# Shaping a minibinder against a DNA breaking-rejoining protein

The target was a DNA breaking-rejoining protein from Pseudomonadota, possibly just one domain of it.

Target sequence: MNKLISSILLAASLVSSPVFAQQSDSRQEVVQFQKGSTHASLKGQIKGYESVDYQVRARAGQSMTVDFKPSKSSAYINVLPPESEEALFVGSMSGNHYEGALPTDGVYRVRVYLMRNAARRNEVAKYSLSISVNSGQ

Its site combined strand residues (Y76, N78, L80, V90, R111, Y113), helical residues (S92, M93, R116, N117, R120) and loop residues (S73, S74, E85, E86, A87, M115). It thus offered hydrophobic surface alongside hydrogen-bonding groups and charges of both signs.

The starting binder had 68 residues: QDISEYYNKQARQLILALRKFVAENSDKKKIGKFARKVFSKLIEESGSAIYAYLILKAKGLAELIFLQ

Folding the sequences together gives this model.
């Protein structure tokens, strides 16, 4: 004789913050590596002033490689270190390929965005993004 | 027009990159070349050479684009 345990209410809280004209903050997406893999590939798109931060947890002394292939030359990446908005890599200066040693432990963000003139015109960029984290873990 | 409309997060990253390059280099020719690349990218961000220059001027960096 089995007694049913009370259903646990699964509360999926969809909290929409009040948004006026400042929907420019980056959407956050966690990069998932498959077990035994240090490489991830994904596709996405952004429109207008949207940006996306692809979060990658890493340790000091690892290296990260990022390859970005946008449908528009007006789309760029920046690579941001943990807890700082000072980019390690500015794609508008350095292109679509990042490779570098990681200076600290934590969550790195690969930020995809459109240059301001393209964003202002509400342009759409599709892209593929490849991210690898190598050596030291 | 007020440059704050054009001094967005991406323009800020370009300015920080230029300051870092100046802090790490003493070769005026290399600094000038890098500053001119930053200026070109600020033009792409703002859509205006005038606003790109005003951003550099407001940050005390405008003279770097003339280094040879």
């Amino acid at each position: 004789m089995n007694k049913l345990i009370s259903s646990i209410l699964l509360a999926a809280s969809l909290v929409s913050s009040p948004v006026f004209a400042q929907q420019s903050d980056s959407r956050q997406e966690v990069v998932q590596f498959q077990k035994g893999s240090t490489h991830a590939s994904l596709k996405g798109q952004i429109k207008g002033y949207e940006s996306v931060d692809y979060q990658v947890r890493a340790r000091a002394g690892q290296s990260m490689t990022v390859d970005f292939k946008p449908s528009k030359s007006s789309a760029y990446i920046n690579v941001l270190p943990p807890e700082s908005e000072e980019a390690l890599f500015v794609g508008s200066m350095s292109g679509n390929h990042y490779e570098g040693a990681l200076p600290t432990d934590g969550v790195y963000r690969v930020r995809v965005y459109l240059m301001r003139n393209a964003a202002r015109r509400n342009e759409v960029a599709k892209y593929s993004l490849s991210i690898s984290v190598n050596s030291g873990q | 027009q007020d440059i704050s409309e054009y001094y967005n997060k991406q323009a800020r990253q370009l300015i920080l990159a230029l300051r870092k390059f100046v802090a790490e280099n003493s070769d005026k020719k290399k600094i000038g070349k890098f500053a001119r690349k930053v200026f070109s990218k600020l033009i792409e961000e703002s859509g205006s050479a005038i606003y790109a220059y005003l951003i550099l001027k407001a940050k005390g960096l405008a003279e770097l684009i003339f280094l040879q």

Each step made one or more substitutions in the incumbent, the best design so far, and was compared with it. All structures and outcomes were computed, so statements about binding describe predicted interfaces that no experiment has checked.

## Helix 2 and the N-terminal loop

Substituting K41H in the binder gave a design that ranked worse. In helix 2, K41 had hydrogen-bonded to the backbone of target S92 and lain against S92 and M93. The variant could not be placed reliably, perhaps because histidine lacks lysine's reach and is usually uncharged.

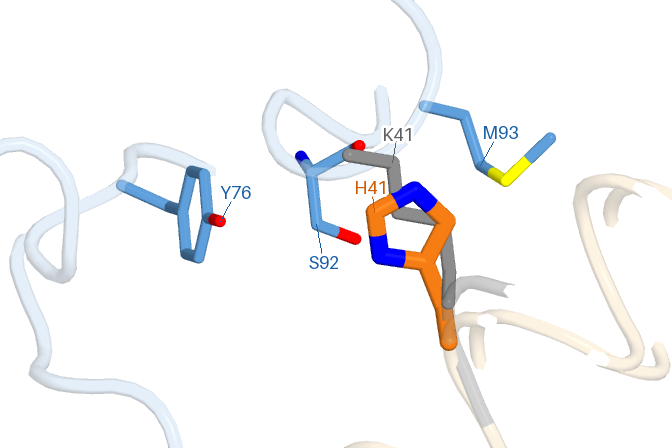
K41H beside target Y76, S92 and M93, with the old side chain gray, the new one orange and target residues blue. Dashes in these pictures mark polar contacts in a single prediction; only those that persist from model to model count as bonds in the text.

Together, Y6R and E45Q ranked far worse, leaving the start as incumbent. The binder's loop residue Y6 had only grazed target R116, whereas E45 in helix 2 had rested against it and hydrogen-bonded to its backbone. No dependable complex emerged, and this step could not separate the two effects.

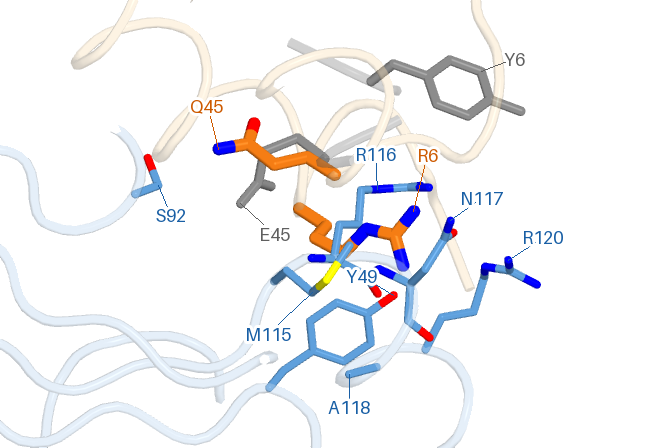
Y6R and E45Q overlaid on the earlier pose, near target M115, R116, N117 and R120.

S46T, at the end of helix 2, was predicted to be helpful and was kept. Serine had made no lasting contact; threonine brushed target R120, and binder E44 settled against target Y76. The extra methyl group may have adjusted how this helix end sat.

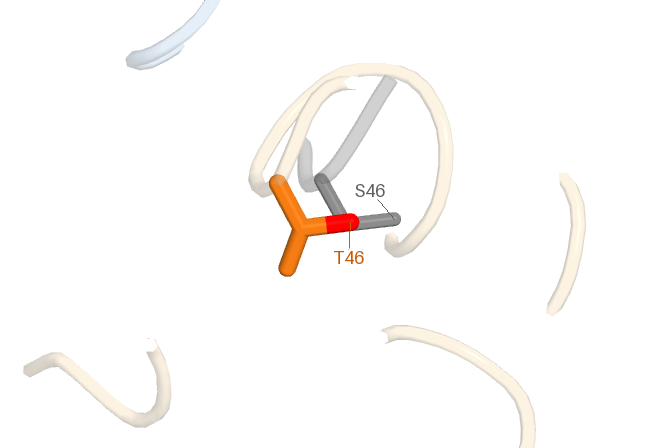
S46T, with no target residue near enough to draw.

## Helix 1 and the target's strands

K9E ranked better and entered the incumbent. The lysine in helix 1 had held a positive charge near target R111, whereas glutamate lay against that arginine and formed a salt bridge. Turning repulsion into attraction probably outweighed the costs: proximity to the acidic target E85, and lost packing of binder K41 and E44 on target M115 and Y76, respectively.

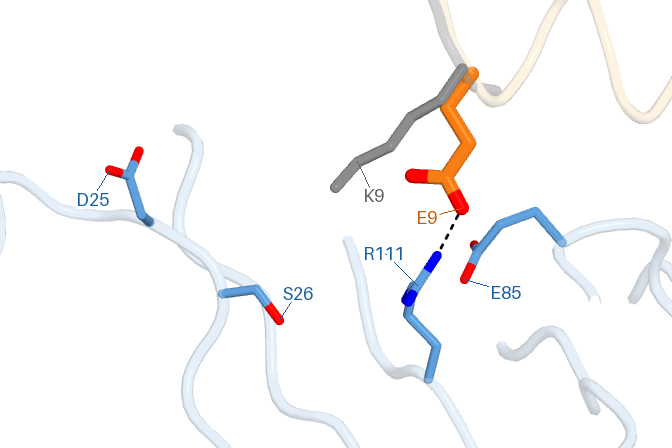
K9E with target D25, S26, E85 and R111.

The predicted effect of A17E was positive, so it too was carried forward. Alanine had no steady partner, but the longer glutamate reached from helix 1 to target V90. Binder K41 and E44 also recovered their lost packing, suggesting a better seated interface overall.

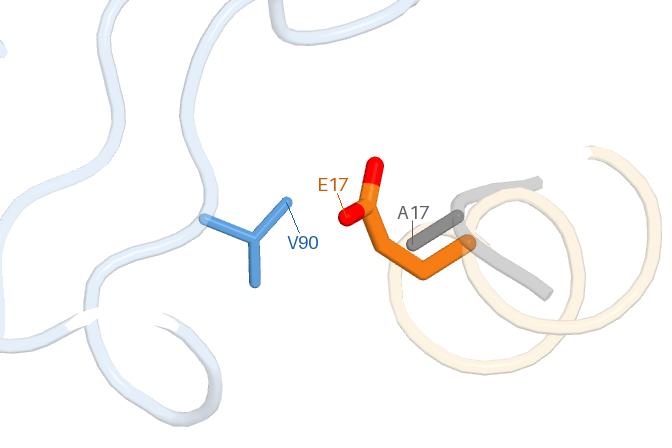
A17E beside target V90.

## The surface around target M93

F34Y made a better predicted binder, which became the incumbent. Both rings at this helix 2 position leaned on target M93, a common pairing of aromatic and sulfur-bearing side chains. The contacts did not explain what the hydroxyl added.

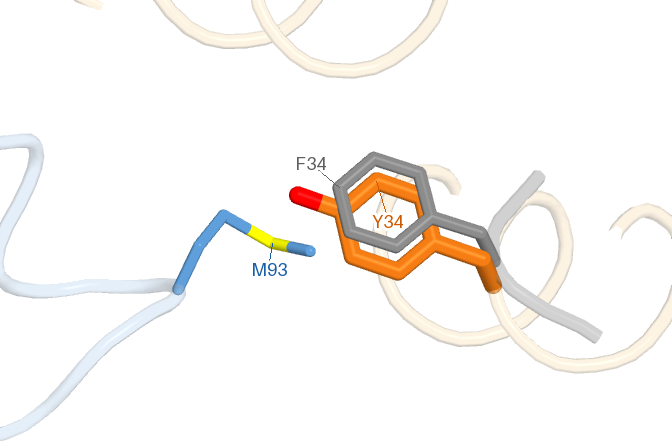
F34Y beside target M93.

With L14F, the design ranked far worse. Leucine in helix 1 had touched target M93; phenylalanine spread across V90, S92 and M93, and binder Q10 and K41 gained hydrogen bonds to S92. However, binder E9 stopped packing against target R111, and target Y76 lost its hydrogen bond from K41 and its packing with E44. The bulkier ring seemingly bought local contact by disturbing the wider fit.

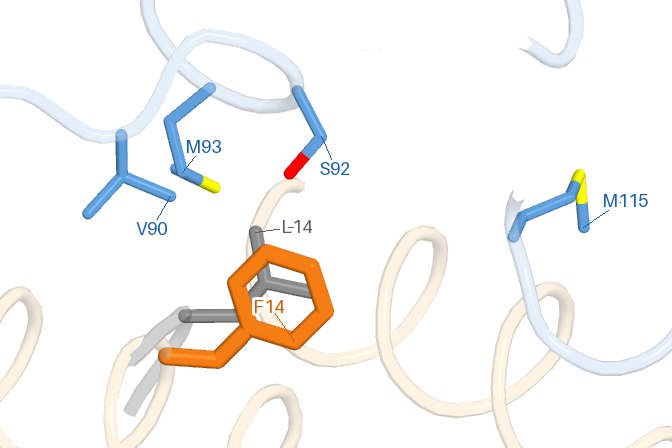
L14F among target V90, S92, M93 and M115.

L14K was predicted to be very harmful. Where leucine had met target M93, the variant found no convincing fit. Lysine's charge probably suited this hydrophobic spot poorly, since moving a charge out of water is costly.

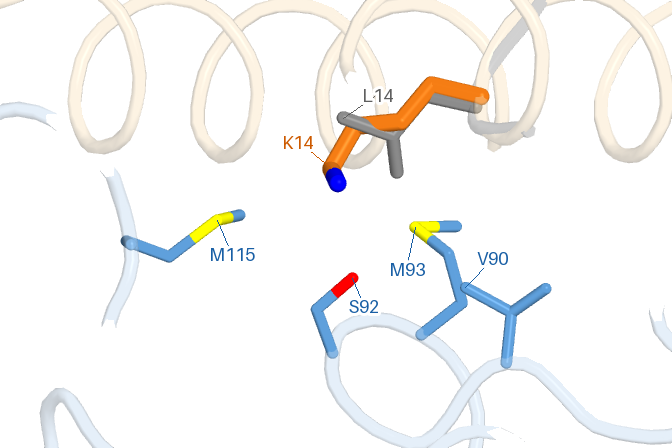
L14K overlaid on the earlier pose, with target V90, S92, M93 and M115.

## Target Y76, V90 and the M115 loop

The pair E44M and E45F gave a far poorer predicted binder. Binder E44 had hydrogen-bonded to target Y76, packed against Y76 and M115, and shared a backbone hydrogen bond with N117. Its neighbor E45 had engaged target M115 and R116. With both made hydrophobic, placement became uncertain, plausibly through lost side-chain hydrogen bonds.

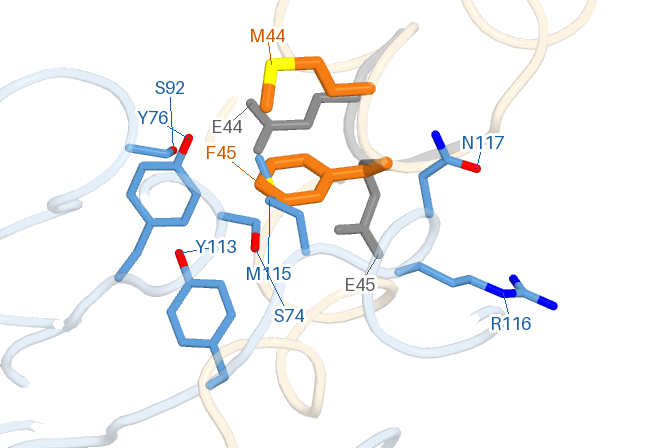
E44M and E45F overlaid on the earlier pose, near target Y76, M115, R116 and N117.

E17K ranked far worse. Lysine still touched target V90 and added hydrogen bonds to the backbone of A87 and L88. Across the interface, though, binder K41 lost its bond to target Y76, and E44 lost its Y76 packing and its backbone bond with target N117. The reversed charge or new bonds may have drawn the binder out of position.

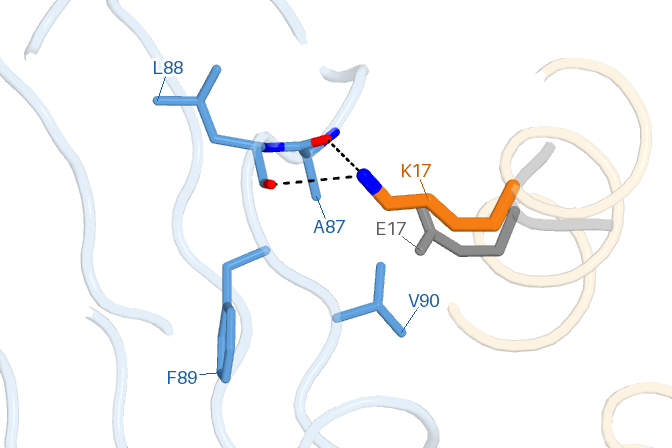
E17K with target A87, L88, F89 and V90.

Combining L14Y with G47S had a strongly negative predicted effect. Tyrosine covered target V90, S92 and M93 and hydrogen-bonded to S92, while the loop serine bonded to target R120, which glycine had hardly reached. Three binder contacts disappeared: E5's backbone bond to target R116, E9's packing on R111 and K41's bond to Y76. The resemblance to L14F suggested excess bulk at position 14, although G47S was never tested alone.

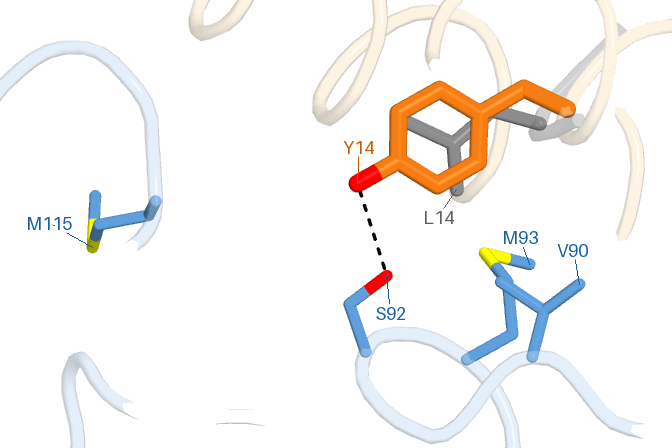
L14Y among target V90, S92, M93 and M115.

E44L was a far poorer predicted binder than the incumbent. Leucine kept the packing on target M115 but lost the contacts with Y76 and N117, and binder T46 lost a backbone bond to target R120. Hydrophobic contact apparently could not replace a carboxylate able to accept a hydrogen bond from tyrosine.

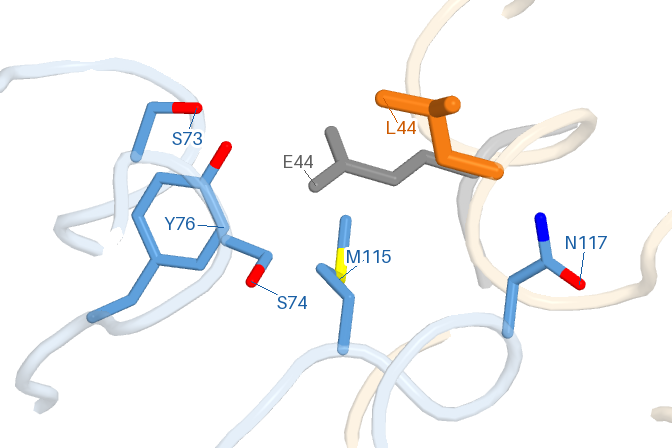
E44L with target S73, S74, Y76, M115 and N117.

On its own, E45F ranked far worse. Glutamate had lain along target M115 and R116 and bonded to the R116 backbone, a bond no phenyl ring can make. The variant had no trustworthy pose, so this substitution sufficed for a large predicted loss without E44M.

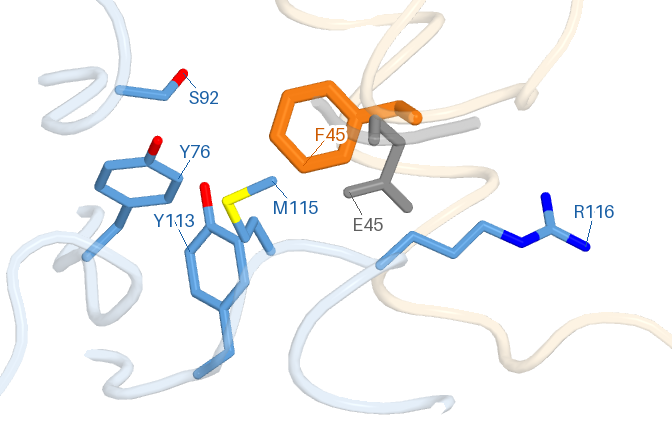
E45F near target Y76, Y113, M115 and R116.

The reversion E17A was predicted to be harmful, and glutamate stayed. Alanine only skimmed target V90, consistent with a benefit from reaching it. Yet lysine had also reached V90 and suffered a larger drop, so charge probably mattered as well as length.

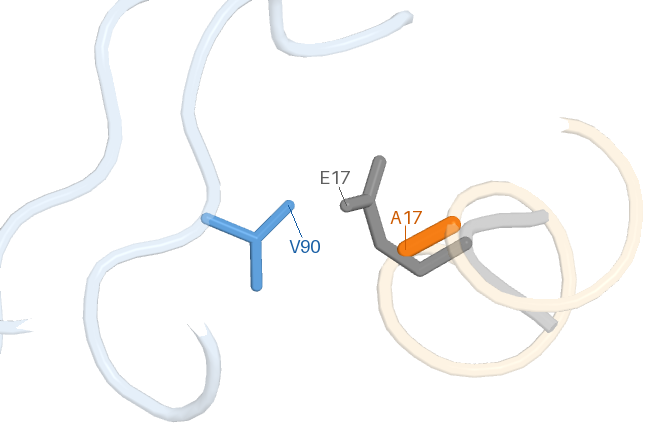
E17A beside target V90.

## The outer helices and the face of helix 2

A49P with E63D ranked better, and both joined the incumbent. These binder positions, in helices 3 and 4, had no persistent target contact before or after, and binder E5 lost its backbone bond to target R116. The contacts left the gain unexplained, and neither substitution could be credited alone.

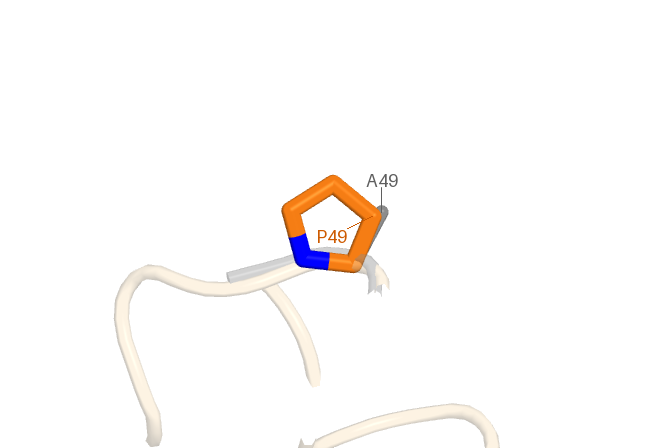
A49P, with no target residue within drawing range.

The predicted effect of E45Q alone was strongly negative. Glutamate had held target M115 and R116, including the R116 backbone, but the glutamine variant could not be positioned with confidence. Because glutamine is similar in size but neutral, this result and E45F both pointed to a need for the carboxylate.

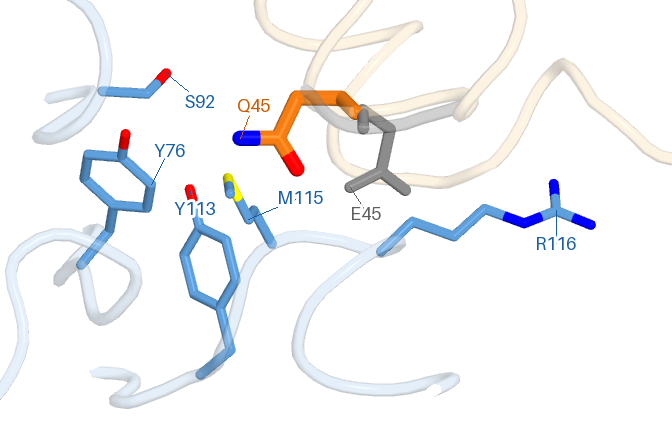
E45Q near target Y76, Y113, M115 and R116.

K41R together with E45R ranked far worse. Binder K41 had bonded to target Y76 and stretched across S92, M93 and M115, while E45 had held the R116 backbone. The variant's binding mode was unresolved. Losing the E45 carboxylate could have been enough, leaving the effect of K41R unknown.

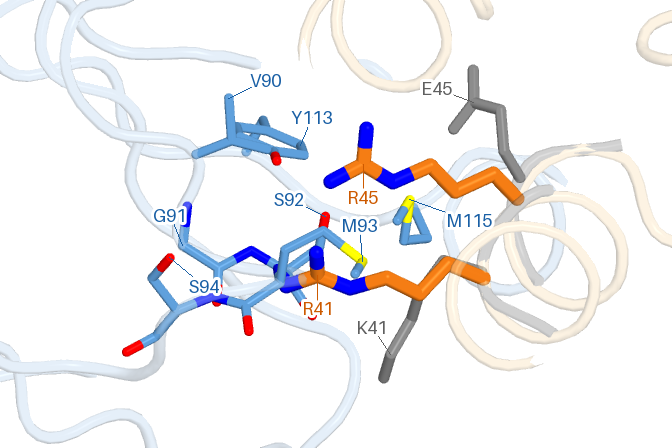
K41R and E45R overlaid on the earlier pose, near target S92, M93, Y113 and M115.

## The whole interface

The best design carried K9E, A17E, F34Y, S46T, A49P and E63D. It ranked far better than the start, and its interface was predicted with confidence.

Final sequence: QDISEYYNEQARQLILELRKFVAENSDKKKIGKYARKVFSKLIEETGSPIYAYLILKAKGLADLIFLQ

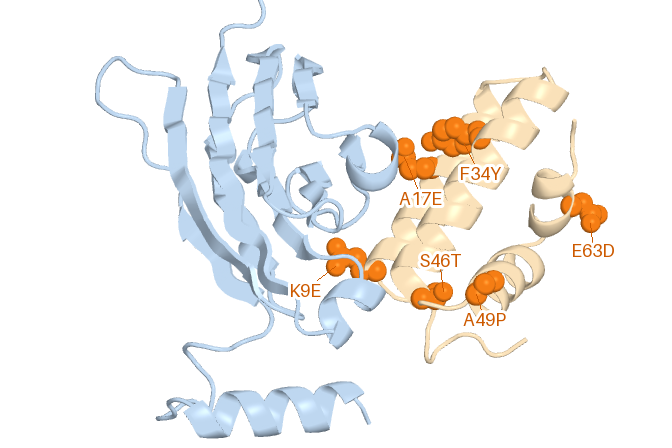
The final complex, with the target pale blue, the binder pale orange and side chains changed from the start as orange spheres.

The predictions favored a binder that met this target with two helices. On helix 1, they preferred glutamate at 9 opposite target R111, leucine at 14 against M93, and glutamate at 17 reaching V90. Binder Q10 bonded to target N78 and Y113, and binder R12 and Q13 to the backbone around target E85, though these were never varied.

On helix 2, the favored arrangement gathered Y34, K37, V38 and K41 around target M93. Lysine at 41 and glutamate at 44 both bonded to target Y76, glutamate at 45 held the R116 backbone, and threonine at 46 met R120 through its own backbone.

The predictions argued against aromatic bulk or lysine at 14, lysine at 9 or 17, histidine at 41, and giving up either carboxylate at 44 or 45. They also disfavored extra contacts at 14 or 17 that came with a looser hold on target Y76.